A minibinder for a bacterial Lacal_2735 family protein

A phenylalanine sits where one of the target's helices gives way to a loop, on a surface it shares with methionines, a tyrosine and several glutamates. That surface, on a bacterial Lacal_2735 family protein, is our site.

The target's sequence is MTKKQAEQFNKMRAALLRISKMYQTPAQLRKSSKSQFGLDYEEALEMTYENLQSEAAAAVKGVKEVQP

Our starting design, a 94-residue minibinder, is SEKEEILEFLEELRKLVEEAMKKGLSKEEVKEFIEELLKSIDAFKERMKPKDKKFKKLLKELRFKFKLIKNEDDEDSLELLLRSVERIERKVKQ

Backbone model:
Amino acid sequence: MTKKQAEQFNKMRAALLRISKMYQTPAQLRKSSKSQFGLDYEEALEMTYENLQSEAAAAVKGVKEVQP
Amino acid sequence: SEKEEILEFLEELRKLVEEAMKKGLSKEEVKEFIEELLKSIDAFKERMKPKDKKFKKLLKELRFKFKLIKNEDDEDSLELLLRSVERIERKVKQ
């Protein structure tokens, strides 16, 4: 594994960890979006979705498919 | 303009985060720092009362991300704050 490939792997890994741990489920948002974020459930859900997409897109930017 | 005011505010936030990054804050001090930034965002929103839907949403997004970062208590919290400010700055400029 090259140095560049290792850096890309770690960047993608960090993004996946944030996605898995930092963002709340729809059930959690339904219970607490107002108290935690000051957002209605629908606002918080939309914003979560947009941020998850953005996290994923940024993490894979410029990463090339590897051949076996 | 609303654009110029939000960009000035974001620049102030960026400088505060960059200064905090130099201080070697404990995790608890970082949480307190983020809470102060959240208060600043709320005060700015109340003072400016943006009418543009894009800018309203971007300020909500900034606050949302800062709250998530505070709750996660990550070792890289200050770097994540900085990235969030920069991302919102780019969206304001679009």

The structures and binding effects we will discuss, however plausible, are computed predictions and have not been measured.

The binder's third helix makes most of the starting contacts. Its Lys57 and Lys60 pair with target glutamates, while Phe64, Lys67 and Leu68 gather around that phenylalanine, the target's Phe37. The fourth helix adds contacts with target Arg18 and Ser54.

We first try Leu80Phe, and predicted binding holds about steady. In the fourth helix, the leucine rests against target Arg18. The larger ring also reaches Met22 and Glu55, and binder Ile69 now meets Met22 too. The extra contact brings no clear benefit, so we keep the starting design.

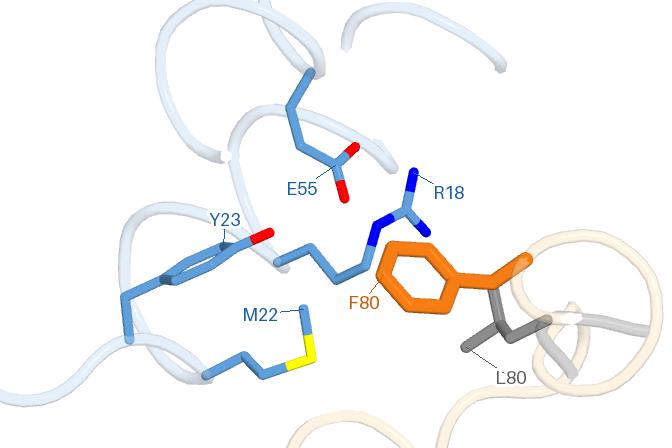
Leu80Phe near target Arg18, Met22, Tyr23 and Glu55, with the old side chain gray, the new one orange and the target's residues blue. Each close-up shows one of several predicted models, with close polar atoms joined by dashes; a bond that most other predictions lack is treated as absent in the text.

Arg63Tyr, Phe64Tyr and Arg87Ile together yield a mutant expected to grip far less firmly, and we discard it. Originally, binder Arg63 only grazes the target, Phe64 nestles among target Phe37, Leu39, Met47 and Thr48, and Arg87 hydrogen-bonds to target Ser54. The mutant cannot be placed reliably. A hydroxyl at position 64 may suit those largely nonpolar surroundings poorly, but we cannot separate the three effects.

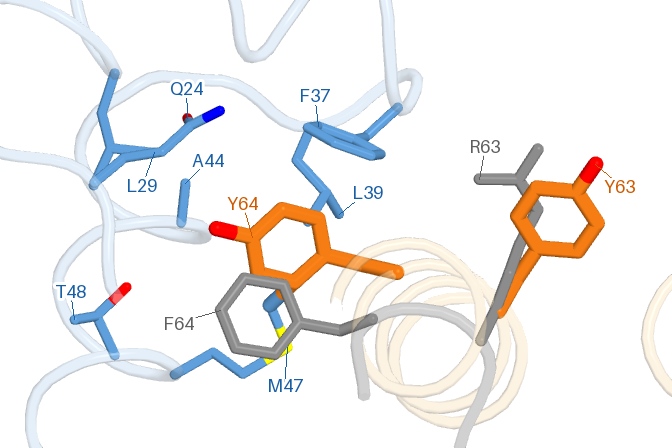
Phe64Tyr and Arg63Tyr, with target residues including Phe37, Leu39 and Met47.

The mutant carrying Glu61Trp, Arg63Glu and Lys67Leu is predicted to be a much weaker binder than the start. Binder Glu61 had only brushed target Met47 and Asn51, while Lys67 lay against target Gln36 and Phe37. With no trustworthy bound structure, we can only suspect the tryptophan's bulk or the added negative charge near an acidic surface.

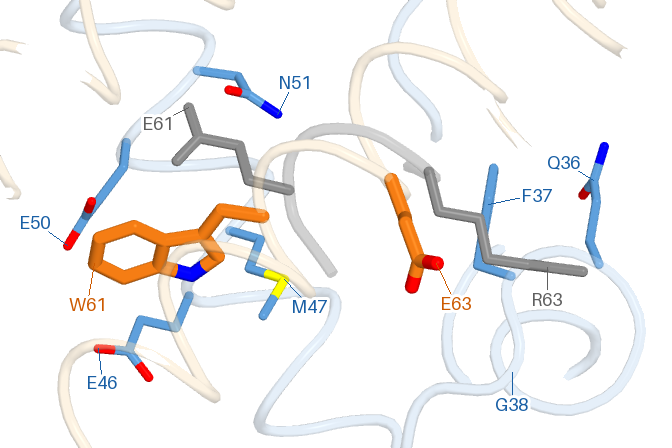
Glu61Trp and Arg63Glu, with target Phe37, Met47, Glu50 and Asn51.

For Glu61Ile, Lys65Glu and Ile69Asp, the computed affinity shows a steep decline. Binder Lys65 had hydrogen-bonded to target Asn51, and Ile69 had no stable partner. The new contacts are uncertain, though the introduced carboxylates could be repelled by the target's glutamates.

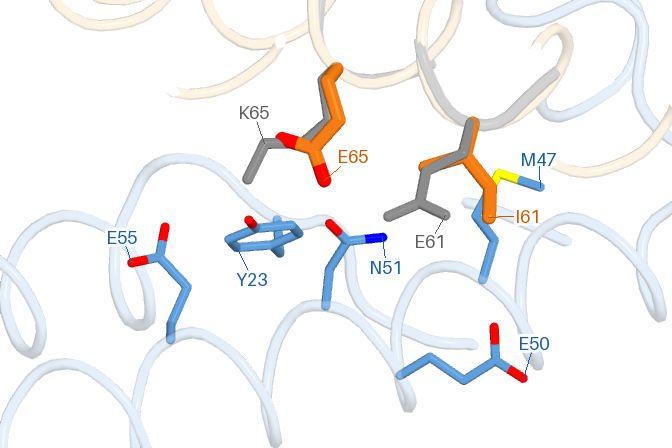
Glu61Ile and Lys65Glu overlaid on the earlier pose, near target Met47, Asn51 and Glu55.

After Phe64Leu alone, the binder shows a large loss in predicted affinity and has no dependable placement on the target. Here we can assign the effect to one position. Leucine is hydrophobic too, so the patch around target Phe37, Leu39 and Met47 probably needs the size and flat shape of the ring.

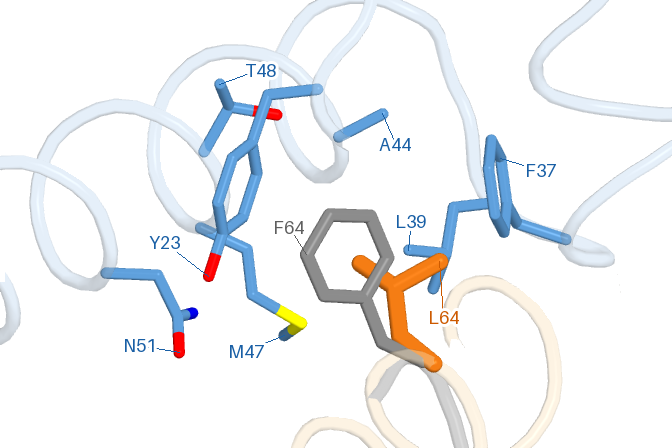
Phe64Leu overlaid on the earlier pose, among target Phe37, Leu39, Met47 and Thr48.

With the start still our baseline, Lys60Pro, Phe64Val and Glu72Ser sharply lower modelled affinity. Besides the ring, this removes a lysine that touched target Leu39 and formed a salt bridge with Glu43, and a glutamate that leaned on target Met22. Proline also tends to disrupt helices. Any of these could contribute, and no convincing complex emerges to tell us which.

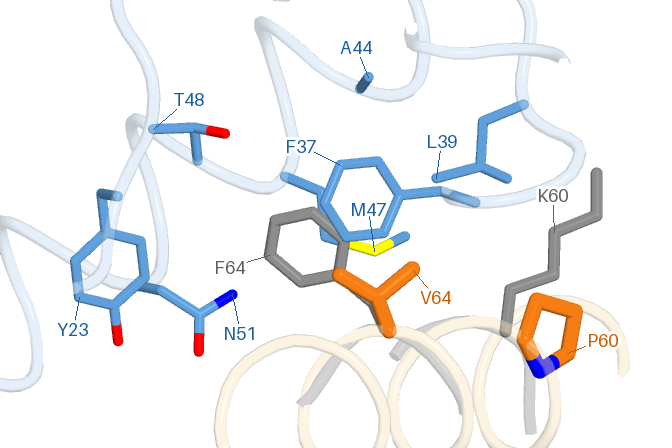
Phe64Val and Lys60Pro overlaid on the earlier pose, near target Phe37, Leu39 and Met47.

We try Phe64Gln, Glu72Gln and Arg83Tyr, and predicted binding drops a long way. Replacing binder Arg83 removes a positive charge close to target Arg18, which might be welcome. But position 64 now offers a polar amide to a hydrophobic patch, a plausible cause of the loss, although the mutant's contacts remain unresolved.

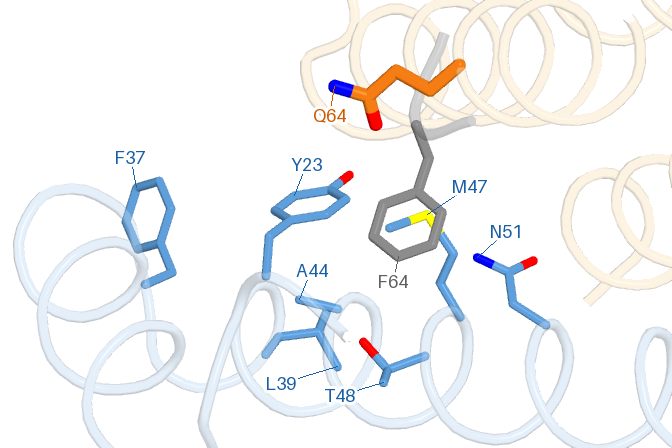
Phe64Gln, with target Tyr23, Phe37, Leu39 and Met47.

Leu68Thr yields a binder expected to grip about as firmly as the start. The leucine touches target Met22, Tyr23 and Phe37; the smaller threonine keeps the first two and lets go of Phe37. That particular contact seems dispensable, but with nothing gained, leucine stays.

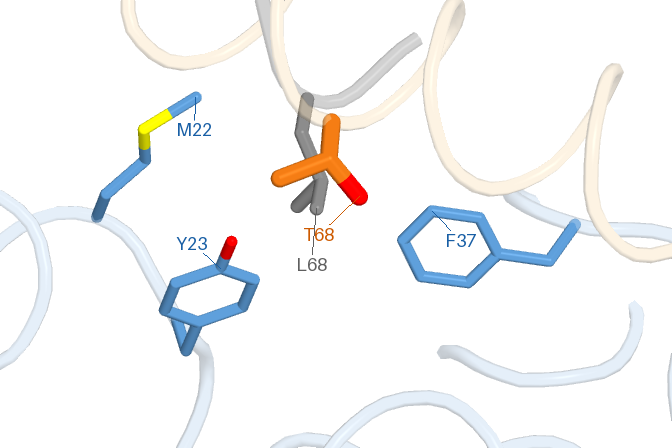
Leu68Thr beside target Met22, Tyr23 and Phe37.

The Lys60Tyr, Lys65Glu and Arg87Tyr mutant is, by prediction, a far weaker binder. It gives up the side chains that bonded to target Glu43, Asn51 and Ser54, and finds no reliable bound position. Since Phe64 is untouched, the ring alone appears insufficient, and the lost positive charge may matter. The start remains the best design so far.

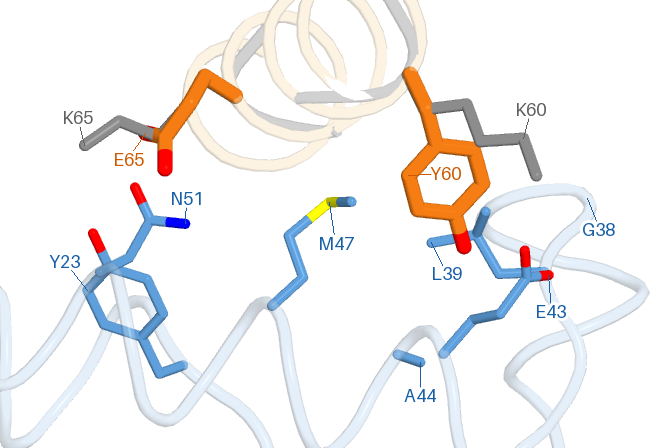
Lys60Tyr and Lys65Glu overlaid on the earlier pose, near target Leu39, Glu43 and Asn51.

For Lys57Arg, the computed affinity shows an improvement. The lysine forms salt bridges with target Glu46 and Glu50. Arginine preserves both and also lies against target Met47, so its longer side chain and broad charged tip seem to add packing without sacrificing charge pairing. We carry Arg57 forward.

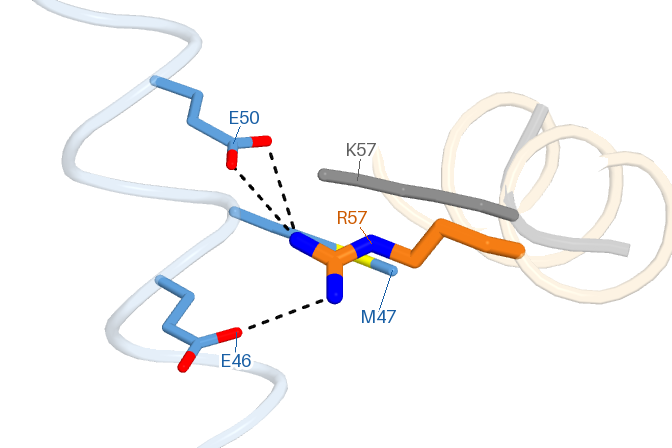
Lys57Arg beside target Glu46, Met47 and Glu50.

After Met21Lys, Glu61Gln and Lys91Arg, the binder shows a predicted gain over the best design so far. In that design, binder Glu61 rests on target Met47 but sits close to another negative charge, target Glu50. Glutamine keeps the packing and hydrogen-bonds to Glu50 instead. Elsewhere, binder Lys65 gains a salt bridge to target Glu55, Arg87 bonds to target Asn51, and Phe64 slips off target Thr48.

Neither position 21, in the first helix, nor position 91, in the fourth, makes steady contact here. Relief of repulsion at 61 is therefore the likeliest explanation, though it is not tested alone. We keep all three substitutions.

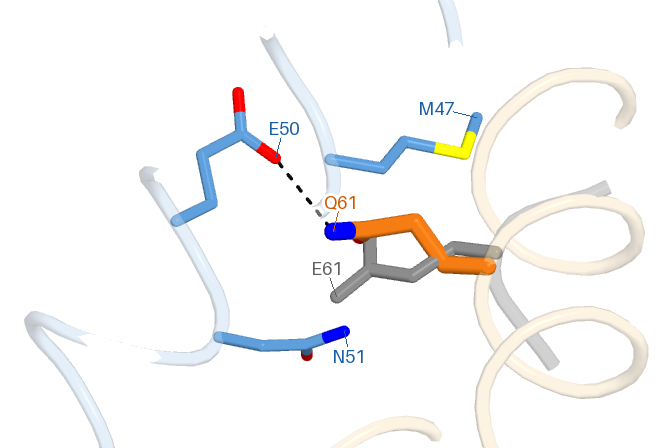
Glu61Gln beside target Met47, Glu50 and Asn51.

Against this new baseline, Arg63Tyr, Lys65Asn and Arg83Gln lower modelled affinity. The tyrosine settles on target Phe37, and the glutamine removes the like charge near target Arg18. However, position 65 trades a hydrogen bond to target Tyr23 and the Glu55 salt bridge for a bond to Asn51. Binder Gln61 also switches from target Glu50 to Asn51, and Lys67 loses a backbone bond to target Gln36. These losses may outweigh the new packing, which includes Phe64 meeting target Ala44 and Thr48. We leave this set behind.

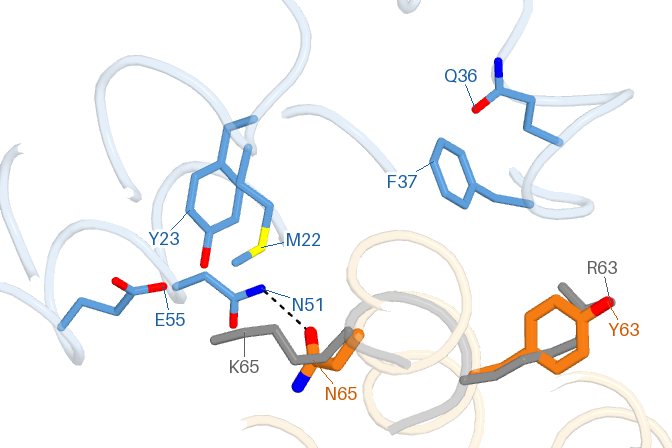
Lys65Asn and Arg63Tyr, with target Tyr23, Phe37, Asn51 and Glu55.

We try Gln61Phe, and predicted binding drops. The ring touches target Met47 and Asn51 but cannot hydrogen-bond to Glu50. Its neighbors adjust: binder Lys65 moves from target Tyr23 to Asn51, Phe64 regains target Thr48, and Leu68 loses target Met22 and Tyr23. The added bulk may change how the helix sits, and glutamine stays.

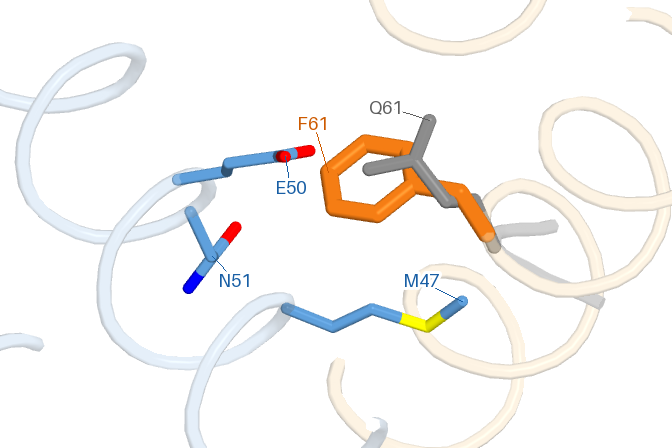
Gln61Phe beside target Met47, Glu50 and Asn51.

Lys67Ile yields a binder expected to grip more firmly than the best design so far. The lysine's hydrogen bond to the backbone of target Gln36 goes, while contact with Phe37 remains. Binder Arg63 now bonds to the backbone of that phenylalanine, and Phe64 recovers target Thr48. A branched hydrocarbon is plausibly a better neighbor for the target's ring than a flexible, charged chain. We adopt Ile67.

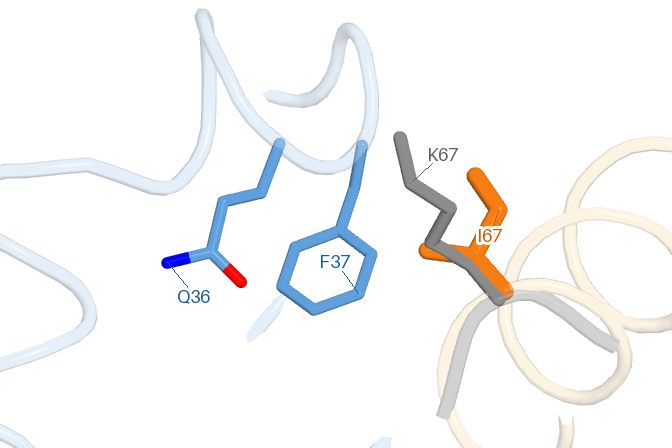
Lys67Ile beside target Gln36 and Phe37.

The Lys60Arg, Gln61Ala and Glu72Gln mutant is predicted to be a stronger binder again. Arg60 keeps the salt bridge to target Glu43 and shifts its packing from Met47 to Leu39 and Glu43. Ala61 still touches target Met47 but gives up the Glu50 bond, and Gln72 stays on target Met22 while losing the salt bridge and packing with Lys21. Binder Lys65 adds a bond to target Asn51. Arginine's fit or alanine's preference for helices might repay those losses, though we cannot credit either alone. All three go forward.

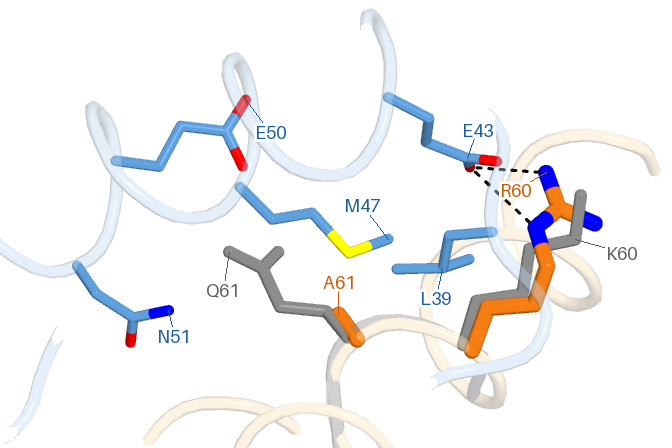
Lys60Arg and Gln61Ala, with target Leu39, Glu43, Met47 and Glu50.

For Phe64Val, the computed affinity shows a severe decline from the best design so far, and we retain the ring. Valine still touches target Phe37, Leu39 and Met47, and binder Lys65 loses its bond to target Asn51. Those contacts hardly explain so large a fall; presumably a small side chain can reach the same neighbors without filling the space between them.

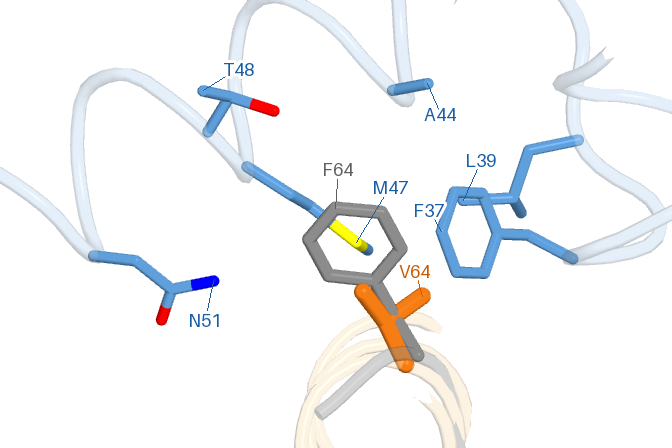
Phe64Val among target Phe37, Leu39, Met47 and Asn51.

The best design overall thus carries Met21Lys, Lys57Arg, Lys60Arg, Glu61Ala, Lys67Ile, Glu72Gln and Lys91Arg. It is predicted to bind far better than the start, with a confidently modelled interface.

Its sequence is SEKEEILEFLEELRKLVEEAKKKGLSKEEVKEFIEELLKSIDAFKERMKPKDKKFKRLLRALRFKFILIKNQDDEDSLELLLRSVERIERRVKQ

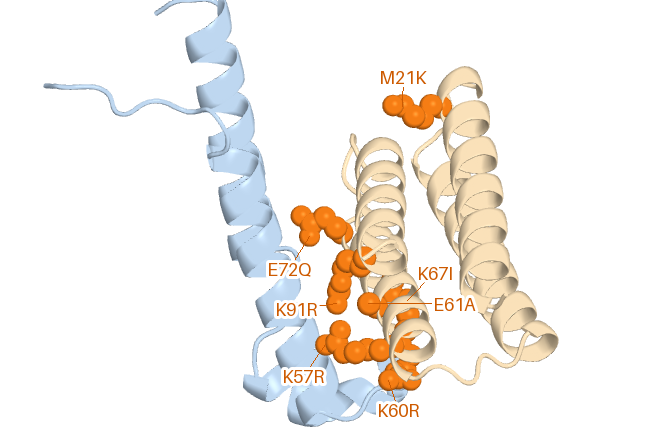
The whole final complex, with the target pale blue, the binder pale orange and side chains that differ from the start as orange spheres.

So what does this target want? Above all, the predictions favor phenylalanine at binder position 64, seated against target Phe37, Leu39 and Met47. Every mutant that replaces it fares much worse, including those with only leucine or valine substituted. Beside it they favor isoleucine at 67, against target Phe37, while 68 tolerates threonine and 80 tolerates phenylalanine.

Around that core, they favor positive charge facing the target's glutamates: Arg57 with Glu46 and Glu50, Arg60 with Glu43 and, in the final complex, Arg91 with Glu50, though only Arg57 is tested alone. Hydrogen bonds complete the rim, from binder Lys65 to target Tyr23 and Asn51, from Arg63 to the target's Phe37 backbone, and from Arg87 to target Asn51. Position 61 does best with a modest, neutral side chain such as alanine or glutamine. The predictions argue against a bulky ring there and, more tentatively because the substitutions come in groups, against leaving an acid beside target Glu50, putting proline in the third helix or giving up Lys65.